# Supplementary Note: Sequential Substitutions in a Nanobody against a Streptomyces S1 RNA-Binding Domain-Containing Protein

The target is an S1 RNA-binding domain-containing protein from Streptomyces.

Target sequence: MRSFLLAKEPGQIVAGTVAEVHHFGVLVHLDGELDGLCTGFIRVPDLTWSRIDHPSEVAEAGRRITAEVITAETRSGQVTLSMKGRLPH

Starting nanobody (VHH), numbered sequentially along the chain: QVQLVESGGGLVQPGGSLRLSCAASGFIRSPLLWGWYRQAPGKQRELVARFYRGDSTEYADSVKGRFTISGDNAKNTVYLQMNSLKPEDTAVYYCNAYILLRGRRPIVGEYWGQGTQVTVSS

A model of the two together, with the target as the first chain:
């Protein structure tokens, strides 16, 4: 986990699979991450430039996505991501 | 077994300050969303403030400019700094969190603390 996180830098484009969609954000299983881990997280404001009522309007479990790394926190084990401008119309 | 434990409540005069803390314990991977809610006698529980992982915040209009929510990811703790307290801020304050658990699968749980009393009275 720590080595994976140390390889992530702000601004980097990463790929992954949507794992869970919640009212507060979207969990993402990033490519290269050990099975059962889910370090990627996209906050609601970082999903799209448009206003939405629920993240399920633009995200679906099992879907492949690309996103930009905002932060990677080795102590918390979390990668914060943005999909703004990357969603299909 | 995740538990949220609030602290820092008490009795304070109008215009005073208090700092609430809420610590999460258990087999936790990461808190994702923290919230402070309050419930005055005879009223419904209402949102006070939210703290999203990645530092976004939201506040109820009635507390903007007076209350500040902040977090310490290393300690799995959220704080609510309450300044310029008014009698109408009197309530039981509850900590809420959505937390990603450690384990074989990513599981997110919603948890509530037991509450801490804040009383603003001369």
């Amino acid at each position: 986990m720590r080595s994976f996180l140390l390889a992530k830098e702000p601004g980097q484009i990463v790929a992954g699979t949507v794992a869970e969609v919640h009212h507060f954000g979207v969990l993402v299983h990033l490519d290269g991450e050990l099975d059962g881990l889910c370090t990627g997280f996209i906050r609601v404001p970082d999903l799209t430039w448009s206003r939405i009522d629920h993240p399920s309007e633009v995200a679906e479990a099992g879907r492949r996505i690309t996103a930009e790394v905002i932060t990677a926190e080795t102590r918390s084990g979390q990668v914060t991501l943005s999909m703004k401008g990357r969603l299909p119309h | 077994q995740v538990q949220l434990v609030e602290s820092g409540g008490g009795l304070v005069q109008p215009g005073g300050s208090l700092r609430l803390s809420c610590a999460a314990s258990g087999f936790i991977r990461s808190p994702l969303l923290w919230g402070w809610y309050r419930q005055a006698p005879g009223k419904q529980r209402e949102l006070v403030a939210r703290f999203y992982r990645g530092d976004s915040t939201e506040y109820a209009d009635s507390v903007k400019g007076r209350f500040t929510i902040s977090g310490d990811n290393a300690k799995n703790t959220v704080y609510l700094q309450m300044n310029s307290l008014k009698p109408e801020d009197t309530a039981v304050y509850y900590c809420n969190a959505y937390i990603l658990l450690r384990g074989r699968r990513p599981i997110v749980g919603e948890y509530w603390g037991q509450g801490t009393q804040v009383t603003v009275s001369s």

All structures and all binding outcomes in this note are computed, not measured.

## Trial 1: isoleucine in place of Leu33

The parent sequence here is the starting nanobody, which the model cannot place on the target with confidence. Leu33, in CDR1, therefore has no dependable contacts to describe. The trial puts isoleucine in its place, a nonpolar residue of the same size but branched nearer the backbone. The variant ranks lower by the model, and the parent sequence is kept. The new pose is equally uncertain, so contacts do not explain the result.

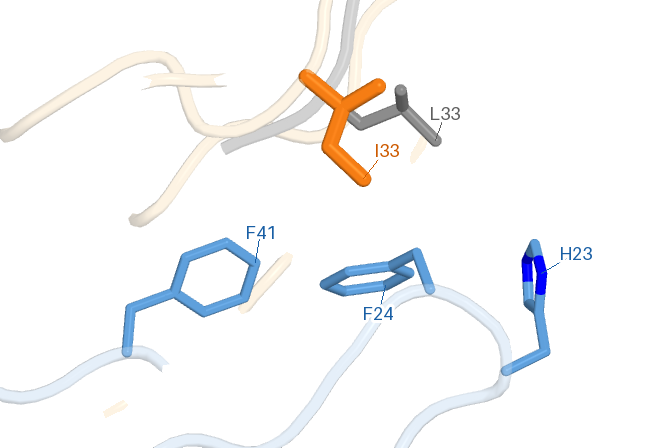
Isoleucine in place of Leu33, with the old side chain gray, the new one orange and target residues His23, Phe24 and Phe41 blue. The close-ups each come from a single predicted structure, whose polar contacts are dashed; a bond that most other predictions lack is treated as absent in the text.

## Trial 2: serine in place of Arg29 and glycine in place of Ser30

Both substitutions fall in CDR1, and neither original residue has a reliably modelled contact. Together they remove a long, positively charged side chain and a small polar one. Predicted binding is essentially unchanged, and the parent sequence stays. In the new model Ser29 comes lightly against the target's Ser76 and Gln78, and Gly30 against Gln78. Such slight contacts would be expected to contribute little.

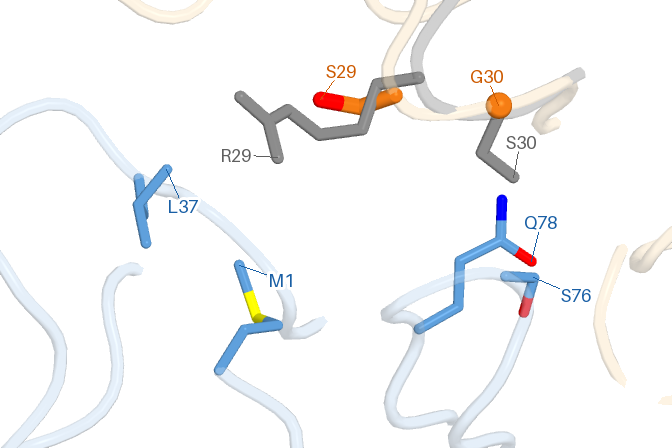
Serine in place of Arg29 and glycine in place of Ser30, near target residues Leu37, Ser76 and Gln78.

## Trial 3: tyrosine in place of Val108

Val108 lies in CDR3, and its position against the target is unresolved in the parent model. Tyrosine is much larger, and it adds an aromatic ring and a hydroxyl group. The substitution is predicted to be deleterious and is not carried forward. No trustworthy contacts appear with Tyr108 either, so the cause remains open.

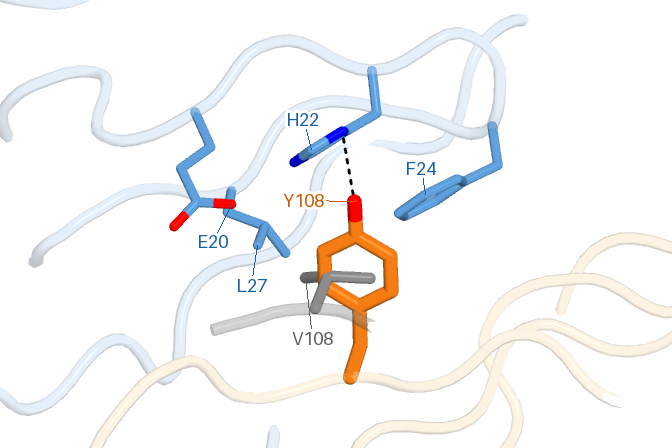
Tyrosine in place of Val108, near target residues Glu20, His22, Phe24 and Leu27.

## Trial 4: leucine in place of Val108

The same CDR3 position now receives leucine, which keeps the nonpolar character of valine and adds a little length. As before, the parent model offers no firm contacts for Val108. The model calls this substitution neutral, and the parent sequence carries on without it. Leu108 is not confidently placed, though its similarity to valine may be why little changes.

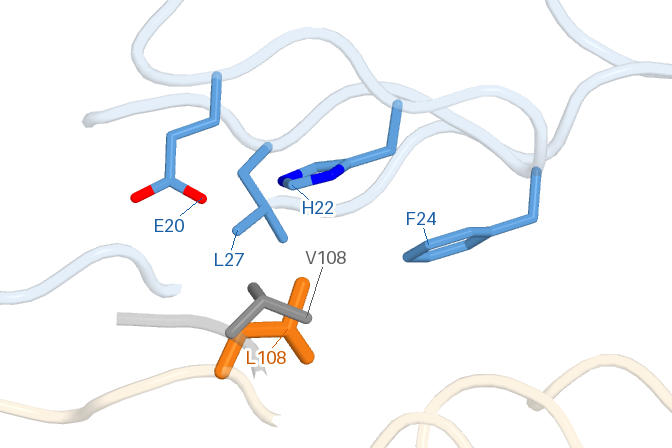
Leucine in place of Val108, near target residues Glu20, His22, Phe24 and Leu27.

## Trial 5: proline in place of Leu32 and threonine in place of Val108

This trial pairs a CDR1 substitution with one in CDR3. Proline restricts the backbone, while threonine is close to valine in size but more polar. Neither original residue has a settled contact. The double variant is less likely to bind, by the model, and the parent sequence is retained. The pose remains unresolved, and the two effects cannot be separated.

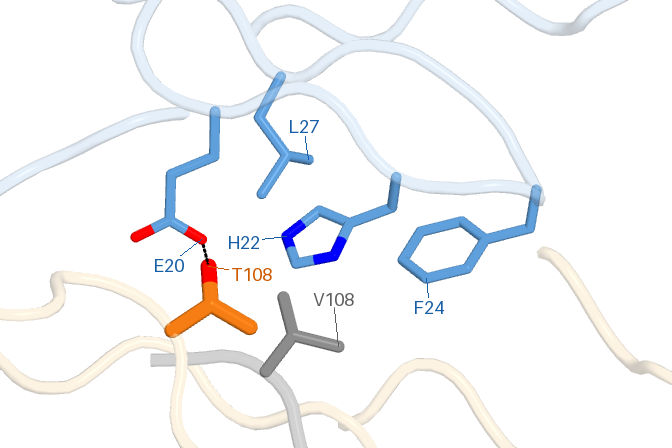
Threonine in place of Val108, from the double variant, near target residues Glu20, His22, Phe24 and Leu27.

## Trial 6: lysine in place of Arg53 and aspartate in place of Tyr98

In CDR2, lysine replaces Arg53 and preserves its positive charge. In CDR3, aspartate replaces Tyr98, exchanging an aromatic ring for a short, negatively charged side chain. The parent contacts of both residues are unknown. Predicted binding is reduced, and neither substitution is kept. With no confident pose before or after, the contacts cannot say which one matters.

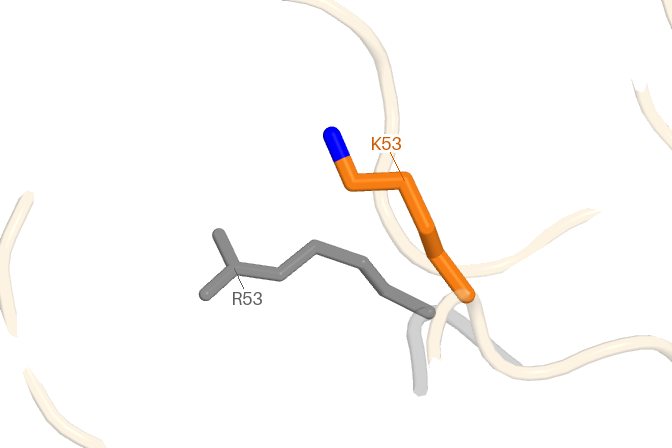
Lysine in place of Arg53, with the old binder laid onto the new pose and no target residue close enough to be drawn.

## Trial 7: isoleucine in place of Leu32

Leu32 of CDR1 is replaced alone, by a nonpolar residue of equal size and different branching. Its surroundings in the parent model are uncertain. The variant is predicted to destabilize the complex relative to the parent sequence, which remains in use. Ile32 has no dependable contacts, so any role for side-chain shape is unproven.

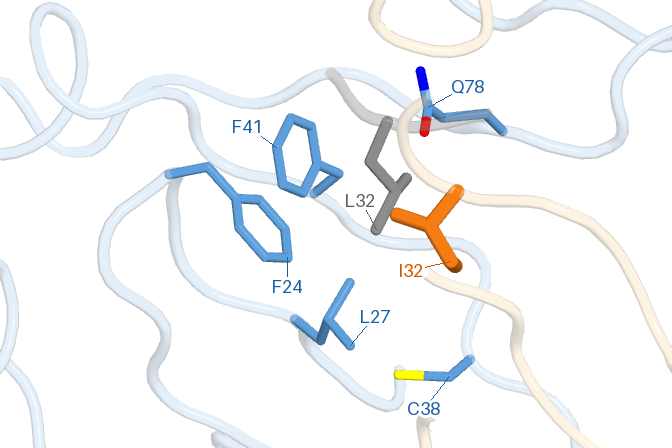
Isoleucine in place of Leu32, near target residues Phe24, Leu27, Phe41 and Gln78.

## Trial 8: phenylalanine in place of Leu100

Leu100 is in CDR3, again without a reliable modelled contact. Phenylalanine keeps the position nonpolar but introduces a bulkier, aromatic side chain. This variant also ranks lower, and the parent sequence is unaltered. Phe100 is not confidently positioned on the target, leaving the result unexplained.

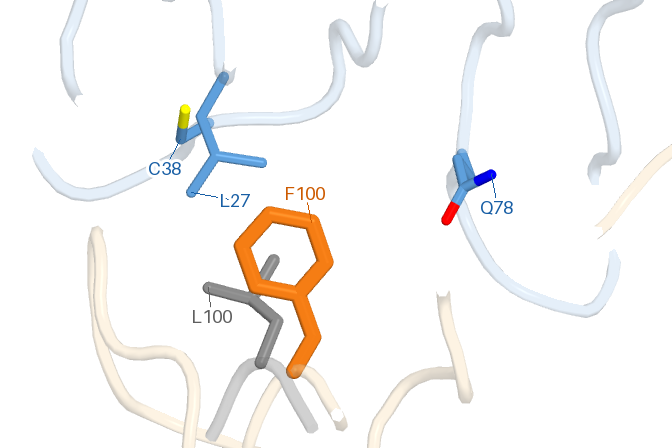
Phenylalanine in place of Leu100, near target residues Leu27, Cys38 and Gln78.

## Trial 9: glycine in place of Asp55

In CDR2, glycine takes the place of Asp55, removing a negative charge and giving the backbone more freedom. What Asp55 meets in the parent model is not established. By the model, the change is deleterious, so Asp55 stays. Gly55 comes without a confident pose, and the contacts offer no explanation.

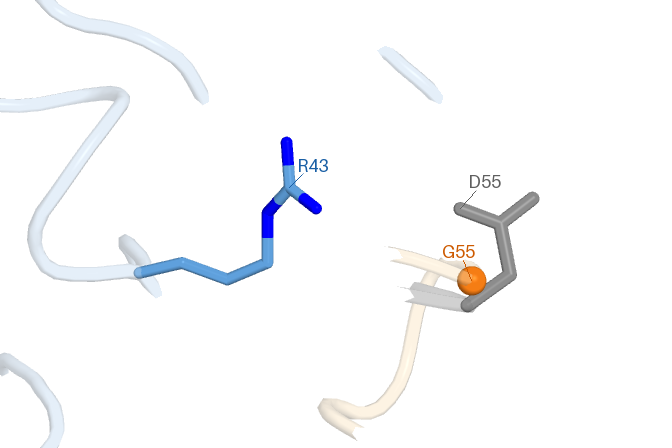
Glycine in place of Asp55, near target residue Arg43.

## Trial 10: tryptophan in place of Tyr52 and leucine in place of Arg53

Two neighboring CDR2 residues change together. Tryptophan enlarges the aromatic surface at position 52, and leucine replaces a charged side chain with a nonpolar one at position 53. Neither original residue has a firm contact. The pair is predicted to stabilize the complex by a large margin, and both substitutions enter the parent sequence.

Now the contacts are resolved: Trp52 packs against the target's Phe24, Phe41 and Arg43, and Leu53 against Phe41, Glu73, Gln78 and Thr80. Added nonpolar contact with the phenylalanines probably helps, although the trial cannot divide the gain between the two residues.

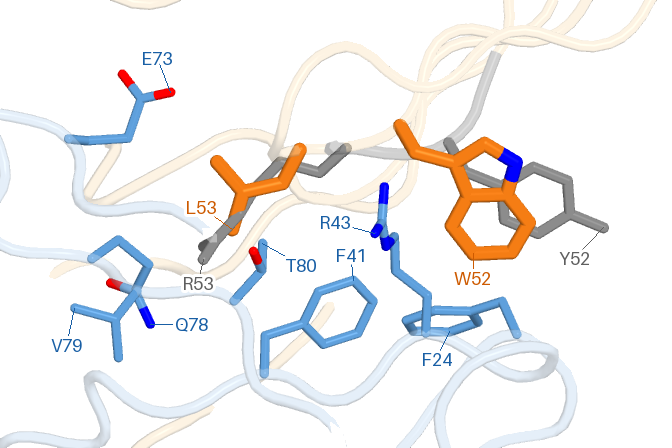
Tryptophan in place of Tyr52 and leucine in place of Arg53, near target residues Phe24, Phe41, Arg43, Glu73, Gln78 and Thr80.

## Trial 11: asparagine in place of Gly54

Gly54, next to Leu53 in CDR2, makes only slight contact with the target's Arg43, Thr71, Glu73 and Thr80. Asparagine gives it a polar side chain. Predicted binding falls sharply, and glycine is kept. Asn54 packs against Arg43 and Thr80, but Leu53 no longer packs on Glu73. A likely reading is that this tight spot has little room for a side chain.

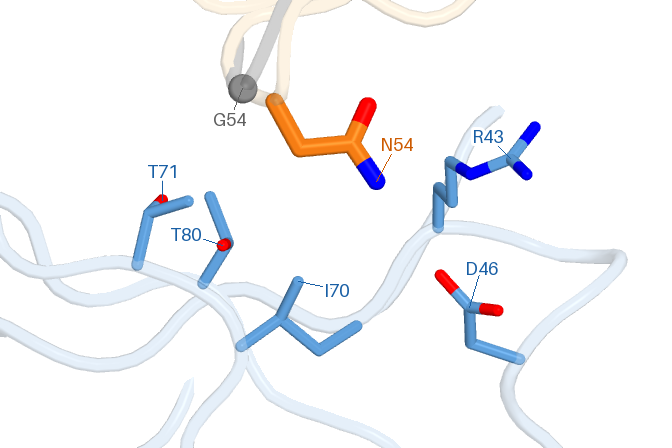
Asparagine in place of Gly54, near target residues Arg43, Thr71 and Thr80.

## Trial 12: isoleucine in place of Trp52

Trp52 packs on Phe24, Phe41 and Arg43 in the parent model. Isoleucine remains nonpolar but is smaller and has no aromatic ring. The variant ranks far lower, so Trp52 stays. Ile52 holds on to Phe41 and Arg43 but not Phe24. Elsewhere, Leu53 loses its packing on Glu73 and Val108 its packing on Phe24, while the backbone of Gly54 gains a hydrogen bond to Arg43. The smaller side chain probably covers too little of the target.

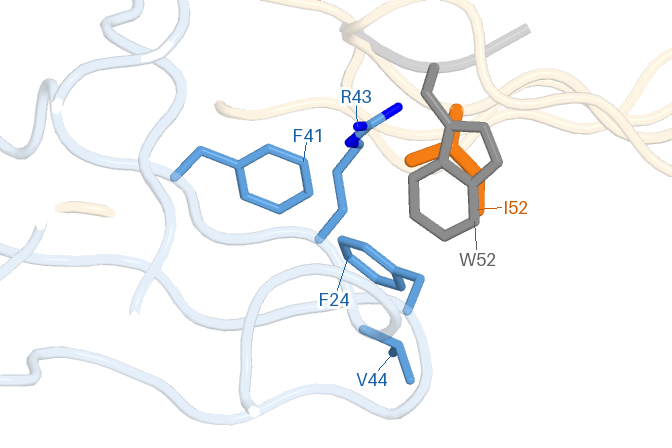
Isoleucine in place of Trp52, near target residues Phe24, Phe41, Arg43 and Val44.

## Trial 13: alanine in place of Arg29 and valine in place of Leu32

Both CDR1 side chains become shorter. In the parent model Arg29 lightly touches Leu37, Ser76 and Gln78 of the target, while Leu32 packs on Phe24 and Phe41. The double variant is much less likely to bind, by the model, and is set aside. Neither new residue has a confident contact. Lost reach and nonpolar surface may both contribute, but the trial does not isolate either.

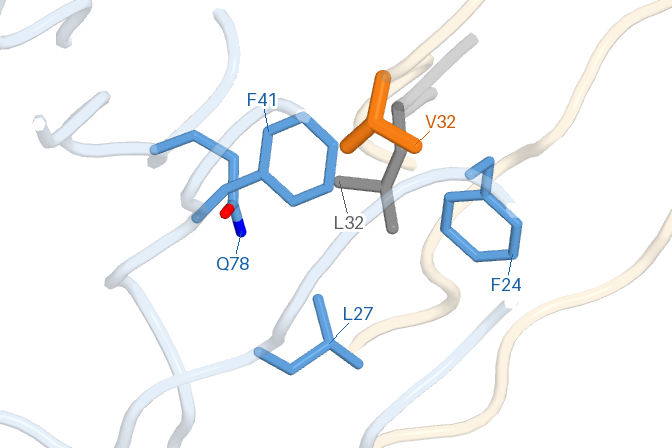
Valine in place of Leu32, from the double variant, near target residues Phe24, Leu27, Phe41 and Gln78.

## Trial 14: glutamate in place of Tyr98

Tyr98 in CDR3 hydrogen-bonds to the target's His23 and packs on His23 and Phe24. Glutamate brings a negative charge and no ring. The model predicts a strongly destabilizing effect, and tyrosine remains in the parent sequence. Glu98 is left with no reliable contact. Loss of the aromatic side chain is a plausible cause.

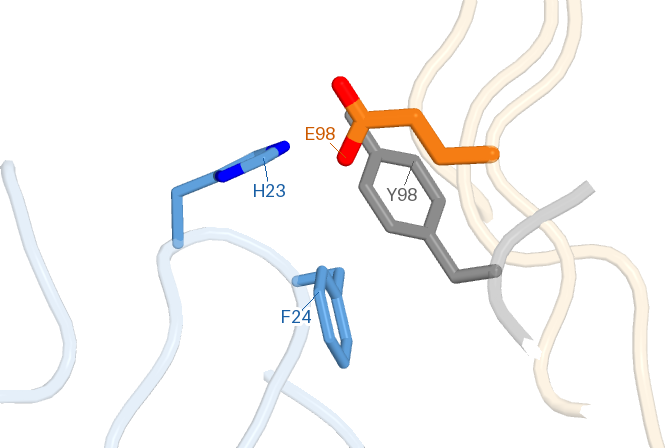
Glutamate in place of Tyr98, near target residues His23 and Phe24.

## Trial 15: asparagine in place of Trp52

Position 52 is tested again, this time with a small polar residue in place of the tryptophan that packs on Phe24, Phe41 and Arg43. Predicted binding is greatly reduced, and Trp52 is retained. Asn52 only brushes Phe24 and Arg43, and Leu53 loses its packing on Glu73, Gln78 and Thr80. Asparagine is probably too small and too polar for this largely nonpolar contact.

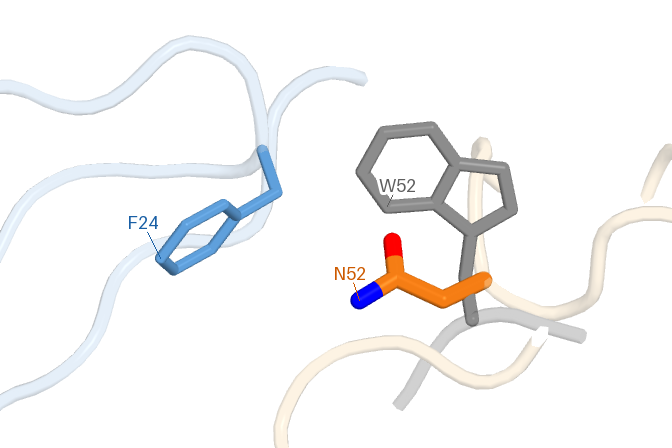
Asparagine in place of Trp52, with the old binder laid onto the new pose, near target residue Phe24.

## Trial 16: glutamine in place of Ser56

Ser56, at the edge of the CDR2 contact, reaches only Arg43, and lightly. Glutamine is also polar and uncharged, but longer. The substitution is predicted to be beneficial and joins the parent sequence. Gln56 makes light contact with Pro45 and Asp46 as well as Arg43. Trp52 also packs on Val44, and the backbone of Leu53 hydrogen-bonds to Arg43. The extra length likely accounts for the wider reach.

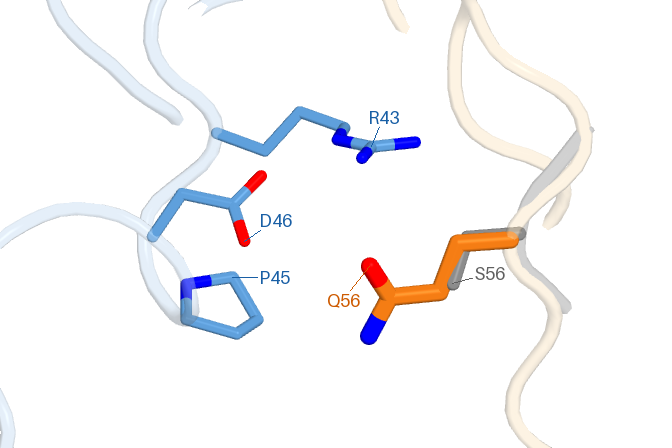
Glutamine in place of Ser56, near target residues Arg43, Pro45 and Asp46.

## Trial 17: valine in place of Pro106

Pro106 in CDR3 packs on the target's Cys38. Valine is also nonpolar but lacks proline's backbone-locking ring. The variant ranks higher than its parent, and valine is carried forward. Val106 keeps the contact with Cys38 and adds packing on Glu20. That additional contact may contribute to the predicted gain.

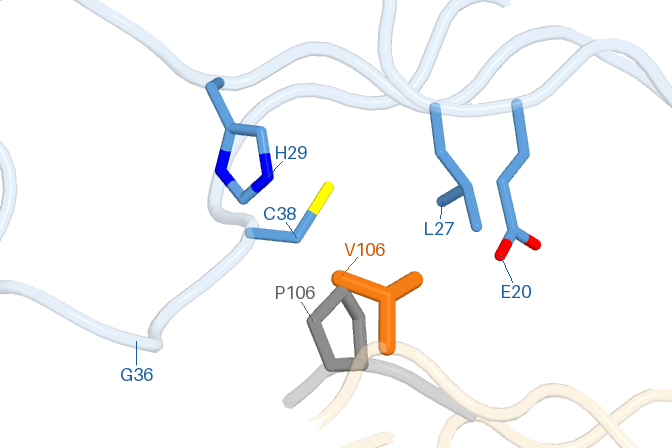
Valine in place of Pro106, near target residues Glu20, Leu27, His29, Gly36 and Cys38.

## Trial 18: tyrosine in place of Arg29

In the current parent model, Arg29 packs on Leu37, and its side chain hydrogen-bonds to the backbone of Cys38 and to Gln78. Tyrosine offers an aromatic ring in place of the positive charge. The result is a predicted loss of binding, and arginine stays.

Tyr29 only grazes Ser76. Ser30 gains packing on Ser76, Val108 gains packing on His22, and the Trp52 side chain gains a hydrogen bond to the backbone of Phe24, yet Trp52 loses its packing on Phe24 and Val44. These gains apparently do not replace what arginine provides.

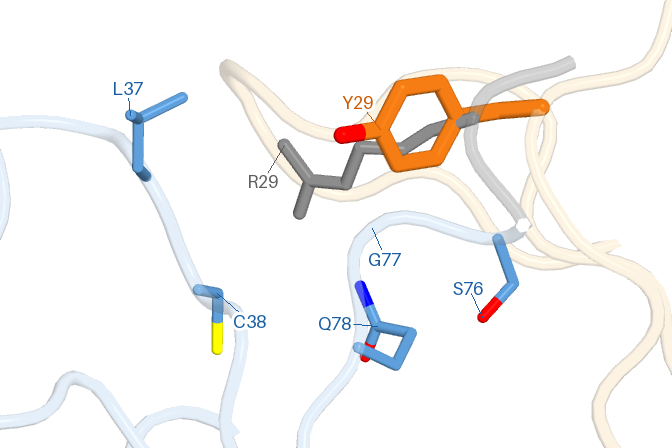
Tyrosine in place of Arg29, near target residues Leu37, Cys38, Ser76 and Gln78.

## Trial 19: arginine in place of Leu32 and glutamine in place of Leu33

Leu32 packs on the target's Phe24 and Phe41, while neighboring Leu33 lightly touches Phe24. Both CDR1 residues become polar, and one becomes charged. The pair is predicted to be highly deleterious, and the parent sequence is unchanged. Neither new side chain has a confident contact. Polar groups are probably a poor match for the phenylalanines, though the two effects remain combined.

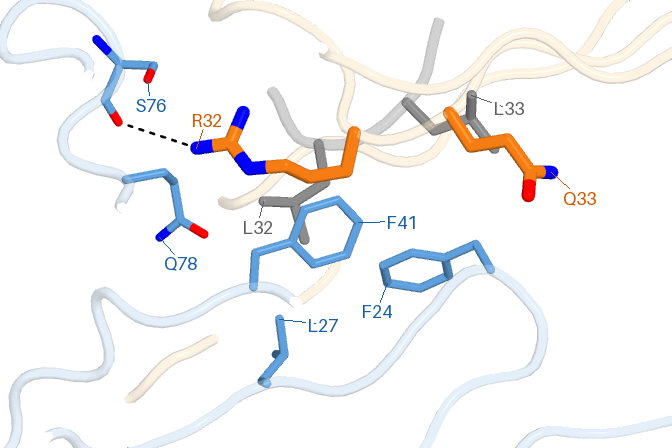
Arginine in place of Leu32 and glutamine in place of Leu33, near target residues Phe24, Leu27, Phe41 and Gln78.

## Final sequence

The best-ranked design combines Trp52, Leu53, Gln56 and Val106, and is predicted to bind far better than the starting nanobody.

Final nanobody: QVQLVESGGGLVQPGGSLRLSCAASGFIRSPLLWGWYRQAPGKQRELVARFWLGDQTEYADSVKGRFTISGDNAKNTVYLQMNSLKPEDTAVYYCNAYILLRGRRVIVGEYWGQGTQVTVSS

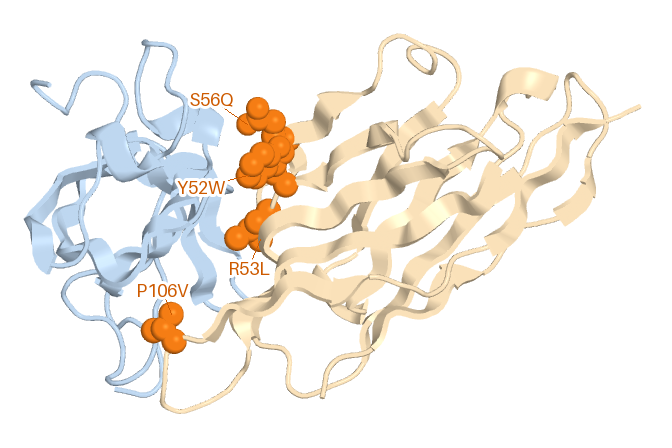
The whole final complex, with the target pale blue, the binder pale orange and the side chains that differ from the start shown as orange spheres.

## What this target wants from a binder

The predictions favor a nonpolar, partly aromatic core over the target's Phe24 and Phe41. Position 52 carries much of it and favors tryptophan: isoleucine and asparagine both rank far lower. Leucine at 53 suits the adjoining surface, but it arrived together with Trp52, so its own share is unknown. Leucine is also favored at 32, where every replacement ranks lower, although only isoleucine was tested alone.

Around this core, Tyr98 pairs an aromatic ring with a hydrogen bond to His23, and acidic replacements are best avoided. Arg29 suits the edge formed by Leu37, Cys38 and Gln78. Its loss looks neutral before the pose is resolved, but tyrosine is unfavorable afterward. Gly54 is best left without a side chain, as far as asparagine shows. Glutamine at 56 and valine at 106 extend contact at the periphery.

Some positions stay uncertain. At 108, leucine is neutral and tyrosine unfavorable. Asp55 sits near the target's Glu73, a like charge that might seem worth removing, yet glycine ranks lower there in the unresolved starting model and was not retested in the final one.